# Variants of a helical minibinder against an Azohydromonas DUF1801 protein

The site on this DUF1801 domain-containing protein from Azohydromonas posed a problem of mixed chemistry. Aliphatic, aromatic and sulfur-containing side chains lay among amides, charges and backbone groups, spread over helix, strand and loop. A partner had to cover the nonpolar surface while compensating any polar groups that it withdrew from water.

Target sequence: MRRLSNSAALVDNWFDMLPPHQQATVRALHGAVLDAAPQLIPSVKWGNLAYLDGPAQLLSISTHKTHAQLQAARVLCAMLPPHGPGDEAADHPLARPLKCRYSQPVDEGQVARVVRACMQLRHEHEAPHPEES

Starting binder, 63 residues: MTLLEKAEKFMKEYERVFDKLMKQGANKDDMKDFFYIFIKRSKEYKDIKEVKDFYNELKKKYQ

Every structure and effect described here was computed, and none was confirmed by experiment.

In the starting model, binder helix 1 lay against target Ala9, Asn13 and Met17, while helix 2 reached target Arg3, Leu10, Trp14 and the stretch from Trp46 to Asn48. Each variant was made from, and compared with, the best design so far, called the baseline. Residues below belong to the binder unless assigned to the target.

(1) Swapping in p.Asp33Ala gave a weaker predicted binder. Asp33, on helix 2, had formed a salt bridge with target Arg3, which a methyl group cannot do. The variant had no reliable pose, so loss of that pairing was only an inferred cause.

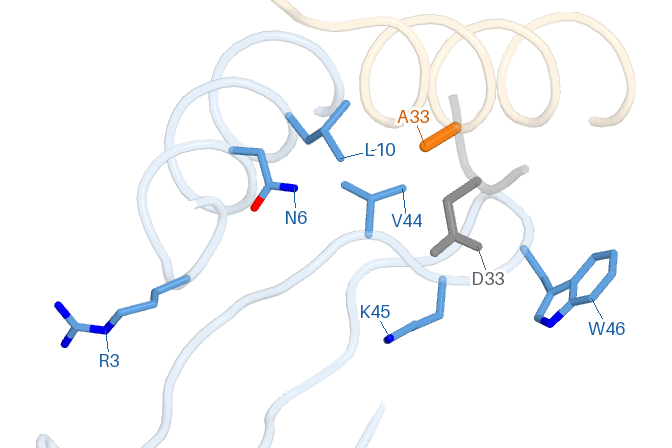
The p.Asp33Ala site, with the old side chain gray, the new one orange, and target residues, including Arg3 and Trp46, blue. Dashes in these pictures mark polar contacts in a single prediction; the text goes by what most predictions agree on, which may be fewer bonds.

(2) With p.Glu13Tyr, affinity was expected to decrease. Glu13, on helix 1, had rested against target Met17, near the like charge of target Asp16. Tyrosine removed that charge, yet the complex became uncertain, and the contacts did not explain the decline.

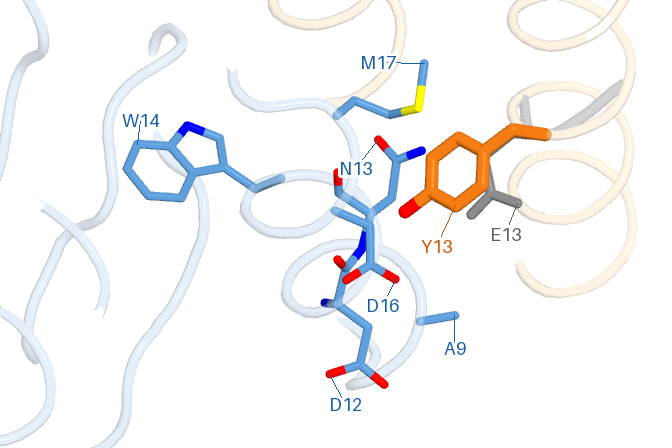
The p.Glu13Tyr variant laid onto the baseline pose, near target Asp16 and Met17.

(3) When p.Asp33Glu/p.Arg41Ala was introduced, the computed verdict was impaired binding. Glutamate kept the charge at position 33 but lengthened its reach. Alanine removed a helix 2 arginine that had lain against target Trp14 and hydrogen-bonded to its backbone. No dependable pose emerged, and the two effects could not be separated.

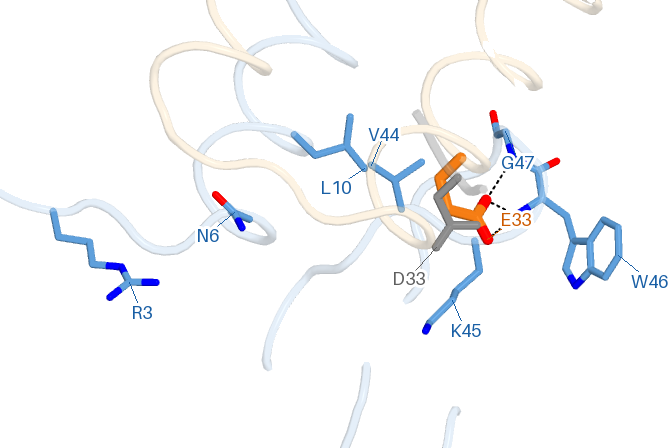
The p.Asp33Glu mutation beside target Arg3, Val44 and Trp46.

(4) Swapping in p.Asp33Leu/p.Tyr36Lys left a far weaker predicted binder, with no settled placement. Besides the acid facing target Arg3, helix 2 lost the ring that had covered target Trp46 and Gly47. A flexible, charged lysine was plausibly a poor substitute, although it was not tested alone.

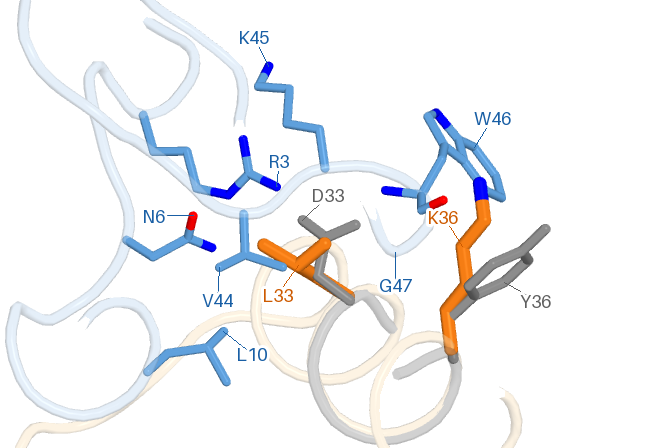
The p.Asp33Leu/p.Tyr36Lys variant laid onto the baseline pose, near target Arg3, Trp46 and Gly47.

(5) With p.Phe34Val, predicted affinity fell sharply. Phe34, on helix 2, had made a nonpolar contact with target Leu10. The variant could not be placed reliably, but valine is shorter and less suited to a helix, so reach or helical stability may have suffered.

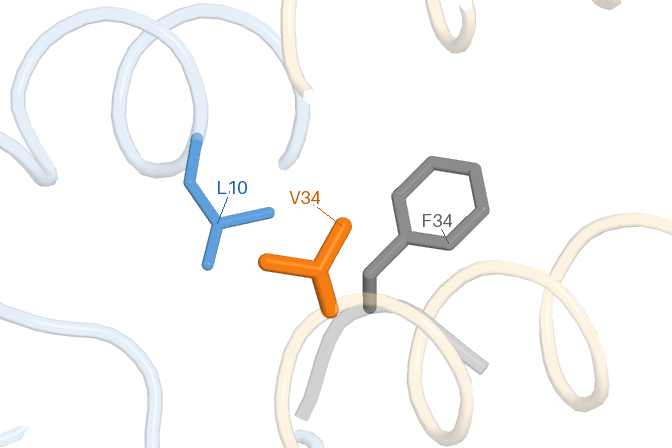
The p.Phe34Val mutation and target Leu10.

(6) For p.Glu13Phe/p.Asp33Ala, the modelled verdict was poorer binding. An aromatic ring replaced the acid beside target Met17, and target Arg3 again lost its partner. The pose was uncertain, and phenylalanine evidently failed to make up for the alanine mutation.

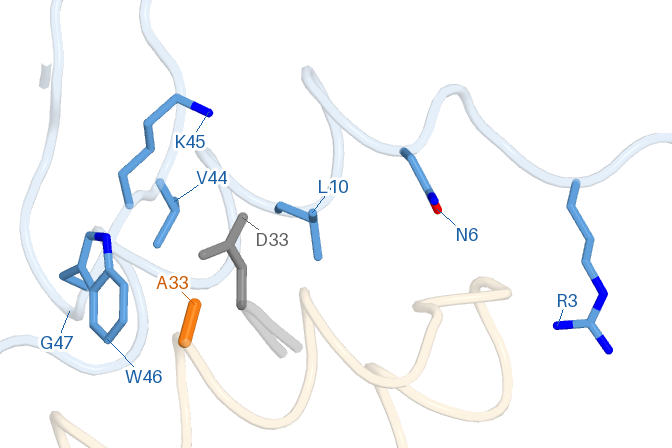
The p.Asp33Ala mutation with target Arg3, Lys45 and Gly47.

(7) Substituting p.Glu13Ile/p.Asp29Pro weakened predicted binding. Glu13 had touched target Met17, and Asp29, early in helix 2, had touched target Arg3. Branched isoleucine and conformationally restricted proline could each have disturbed the local geometry, but no trustworthy pose showed how.

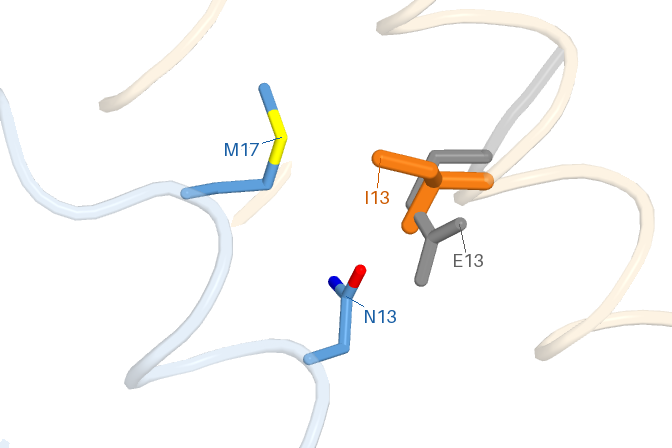
The p.Glu13Ile mutation near target Asn13 and Met17.

(8) In the case of p.Phe34Val/p.Lys40Ser, affinity was expected to drop steeply. Both helix 2 side chains were shortened, one formerly against target Leu10 and the other hydrogen-bonded to target Asn48, and the complex was poorly defined. Since valine alone had been very costly, the share due to serine remained unknown.

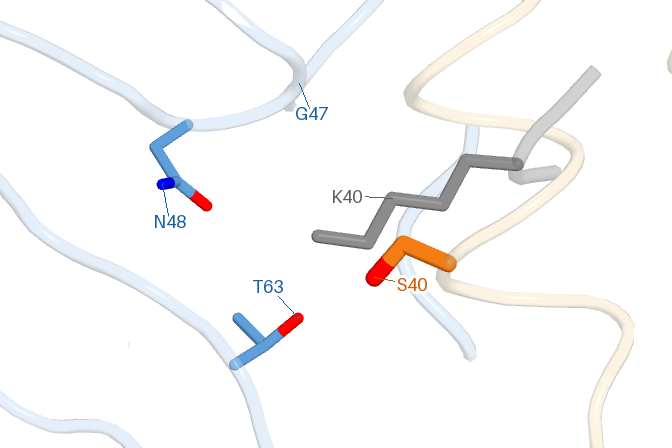
The p.Lys40Ser mutation near target Gly47, Asn48 and Thr63.

(9) When p.Asp33Asn was introduced, the prediction was impaired binding, without a reliable pose. Asparagine preserves the size of aspartate but lacks its charge. This suggested that charge mattered while position 33 faced target Arg3.

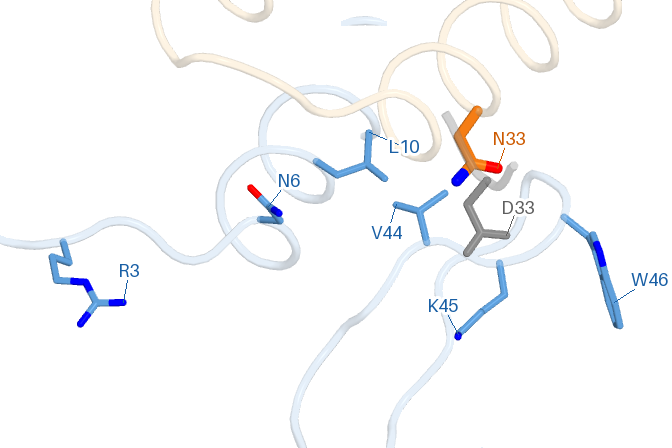
The p.Asp33Asn mutation with target Arg3, Asn6 and Trp46.

(10) Swapping in p.Asp33Ser/p.Glu44Arg produced a weaker binder in the model, and an uncertain complex. Serine could not sustain the salt bridge to target Arg3. Reversing the charge of Glu44, a loop residue without a persistent target contact, did not offset that probable cost.

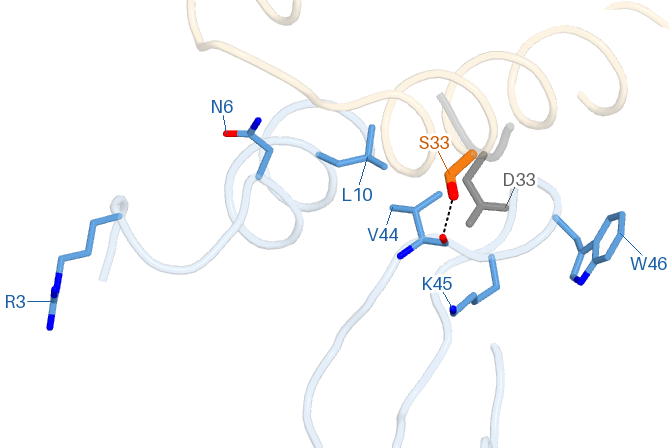
The p.Asp33Ser mutation with target Arg3, Leu10 and Lys45.

(11) With p.Glu13Leu/p.Tyr14Phe, computed affinity decreased. Both original helix 1 residues had touched target Met17, and Tyr14 had also hydrogen-bonded to target Asn13. Losing its hydroxyl may have mattered, but paired mutations and a doubtful pose left the cause open.

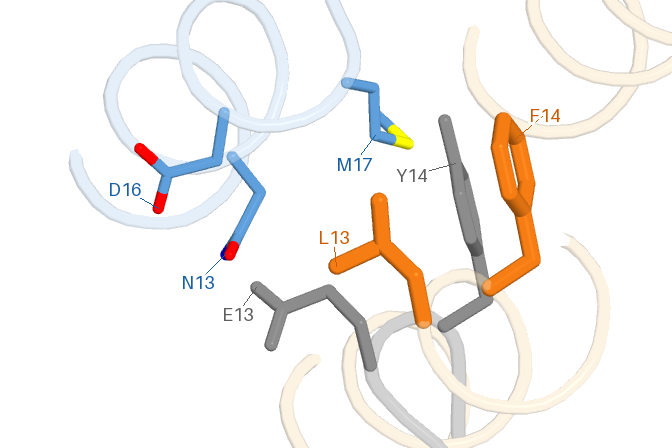
The p.Glu13Leu/p.Tyr14Phe mutations beside target Asn13, Asp16 and Met17.

(12) When p.Tyr62Trp was introduced, the computed verdict was improved binding, and this variant became the baseline. Neither ring at this helix 3 position held a steady contact with the target, so the effect was presumably indirect. Phe34 gained contact with target Met17, Ile37 met target Val44, and the Asp33 backbone hydrogen-bonded to that of target Gly47. Glu13 no longer lay close to target Asp16, while Tyr14 lost its contacts with target Asn13.

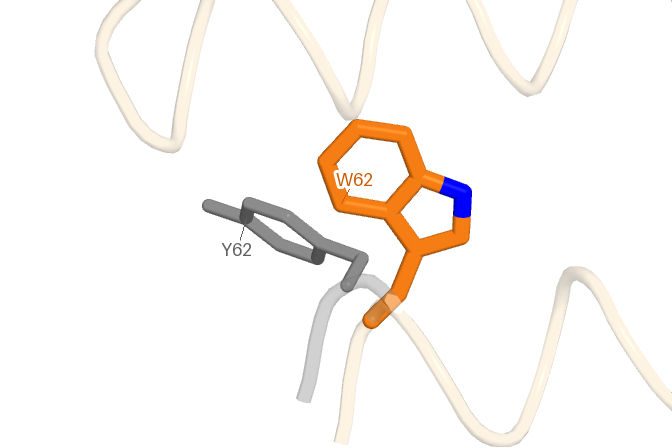
The p.Tyr62Trp site, with the old binder laid onto the new pose and no target residue near enough to draw.

(13) Adding p.Gln24Glu/p.Arg41His left a much weaker predicted binder that could not be placed with confidence. Gln24, on helix 1, had only grazed target Asn6 and Ala9. Arg41 had hydrogen-bonded to the target backbone at Trp14 and Met17 and lain against target Trp14 and Leu18. Histidine probably lacked the reach for this, though the new acid may also have contributed.

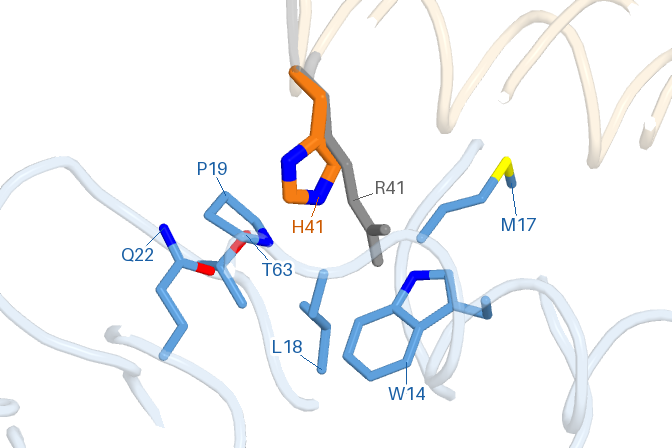
The p.Arg41His mutation laid onto the baseline pose, near target Trp14, Met17 and Leu18.

(14) With p.Lys32Arg/p.Ile37Leu, predicted affinity rose greatly, and both helix 2 mutations were carried forward. Lys32 had touched target Trp46, whereas Arg32 had no lasting partner. Ile37 had sat against target Trp14, Val44 and Gly47, whereas Leu37 only brushed target Trp14, Met17 and Gly47. The binder shifted, bringing Lys20 and Leu21 against target Asn13, to which Gln24 now hydrogen-bonded. Lys40 lost its packing against target Gly47 and Asn48, and Arg41 its bond to target Trp14. The gain may have come from the reseating of helix 1, and neither mutation could be credited alone.

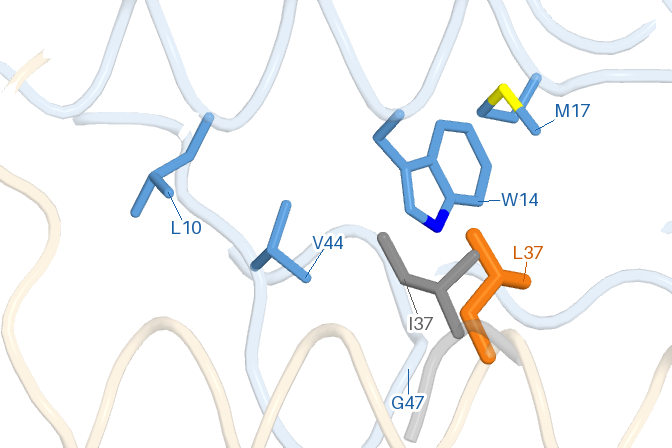
The p.Ile37Leu mutation among target Trp14, Met17, Val44 and Gly47.

(15) For p.Arg41Ala, the modelled verdict was severely impaired binding. Arg41 had retained a hydrogen bond to the backbone of target Met17, which the alanine side chain could not supply. No reliable pose remained, suggesting that arginine helped to anchor helix 2.

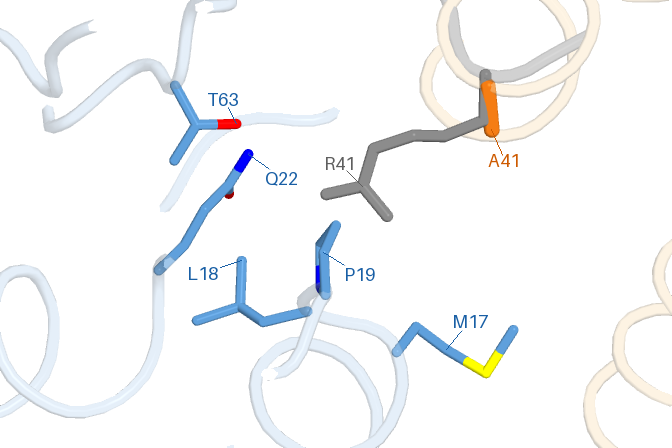
The p.Arg41Ala variant laid onto the baseline pose, near target Met17, Leu18 and Pro19.

(16) Swapping in p.Arg41Met gave a far weaker predicted binder. Methionine lay against target Met17 but offered no hydrogen bond to its backbone. Leu21 gained contact with target Ala9, while Lys20 and Gln24 lost their interactions with target Asn13, and Phe34 left target Val44. A long nonpolar chain apparently could not replace the guanidinium donor.

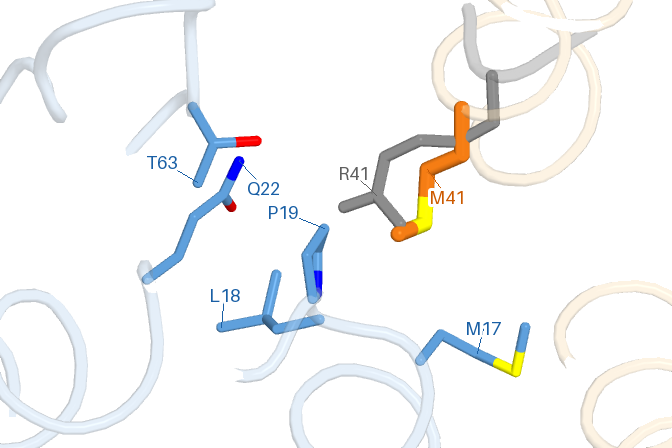
The p.Arg41Met mutation near target Met17, Leu18 and Gln22.

(17) In the case of p.Glu13Asp/p.Phe34Asp, affinity was expected to fall greatly, and the pose was unresolved. Glu13 had scarcely reached target Met17, but Phe34 had nestled among target Asn13, Trp14, Met17 and Val44. Placing a small carboxylate on this largely nonpolar patch was the likelier cause, consistent with the earlier cost of removing the ring.

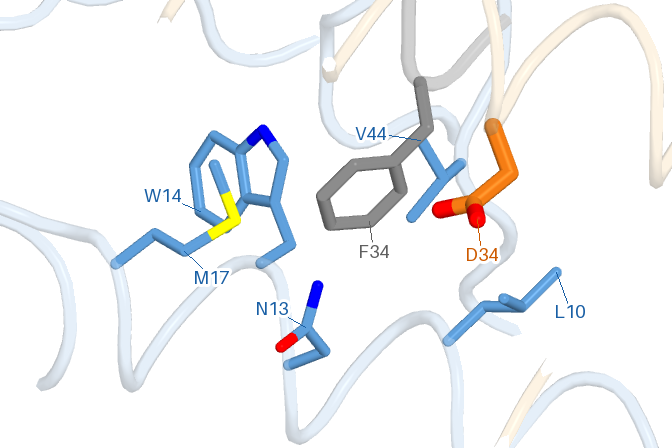
The p.Phe34Asp mutation among target Leu10, Trp14, Met17 and Val44.

(18) When p.Glu13Lys/p.Asp33Gln was introduced, predicted binding improved, and both mutations were kept. Lys13 rested against target Met17, and Lys20 gained a salt bridge with target Asp16, perhaps helped by the more positive helix face. Gln33, like Asp33 before it, lay against target Val44 and Lys45 and hydrogen-bonded to the backbone of target Trp46, although the bond to target Gly47 was lost. Position 33 had already ceased pairing with target Arg3, which may explain why a neutral residue was now tolerated. The two contributions were not separated.

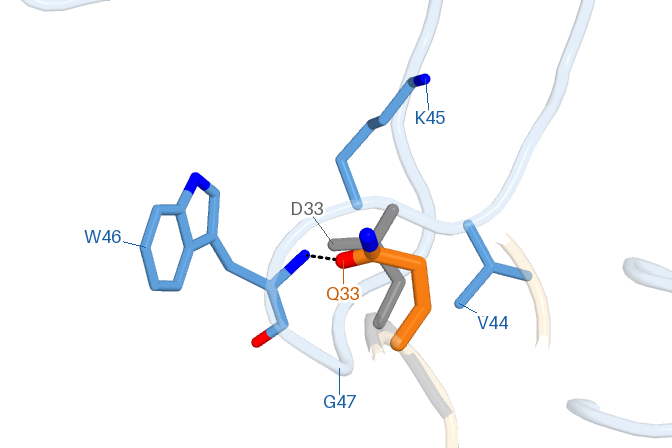
The p.Asp33Gln mutation beside target Val44, Lys45, Trp46 and Gly47.

The best design was variant 18, carrying p.Glu13Lys/p.Lys32Arg/p.Asp33Gln/p.Ile37Leu/p.Tyr62Trp. It had a confidently modelled interface and was predicted to bind far better than the start.

Final sequence: MTLLEKAEKFMKKYERVFDKLMKQGANKDDMRQFFYLFIKRSKEYKDIKEVKDFYNELKKKWQ

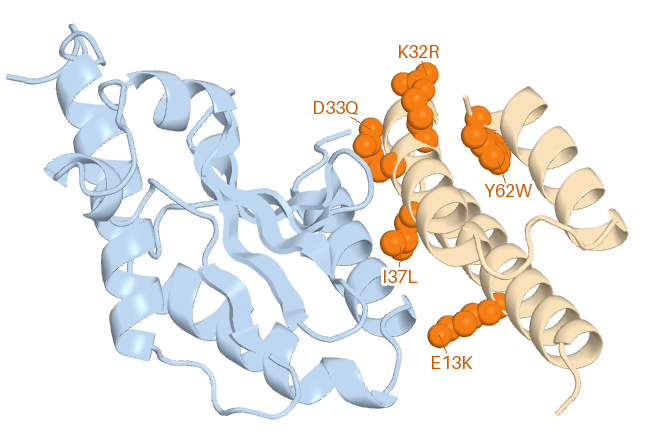
The final complex, with the target pale blue, the binder pale orange and side chains that differ from the start as orange spheres.

The predictions most clearly favored two features of helix 2: a large aromatic residue at position 34, against target Leu10, Asn13, Trp14 and Val44, and arginine at 41, donating a hydrogen bond to the backbone of target Met17. Position 33 suited aspartate while it faced target Arg3, but accepted glutamine when bonded to the backbone of target Trp46. Tyr36 against target Trp46 and Lys40 bonded to target Asn48 were retained, although neither was tested alone.

The favored design also surrounded target Met17 with nonpolar surface from Lys13, Tyr14, Val17 and Leu37, offered the amide of Gln24 to target Asn13, and paired Lys20 with target Asp16. Tryptophan at 62 was preferred despite lying outside the interface, and Arg32 with Leu37 was supported only as a pair. The predictions argued against a small or acidic residue at 34, a nonpolar one at 41, tyrosine at 13 in the starting pose, and removal of the charge at 33 while it still formed a salt bridge.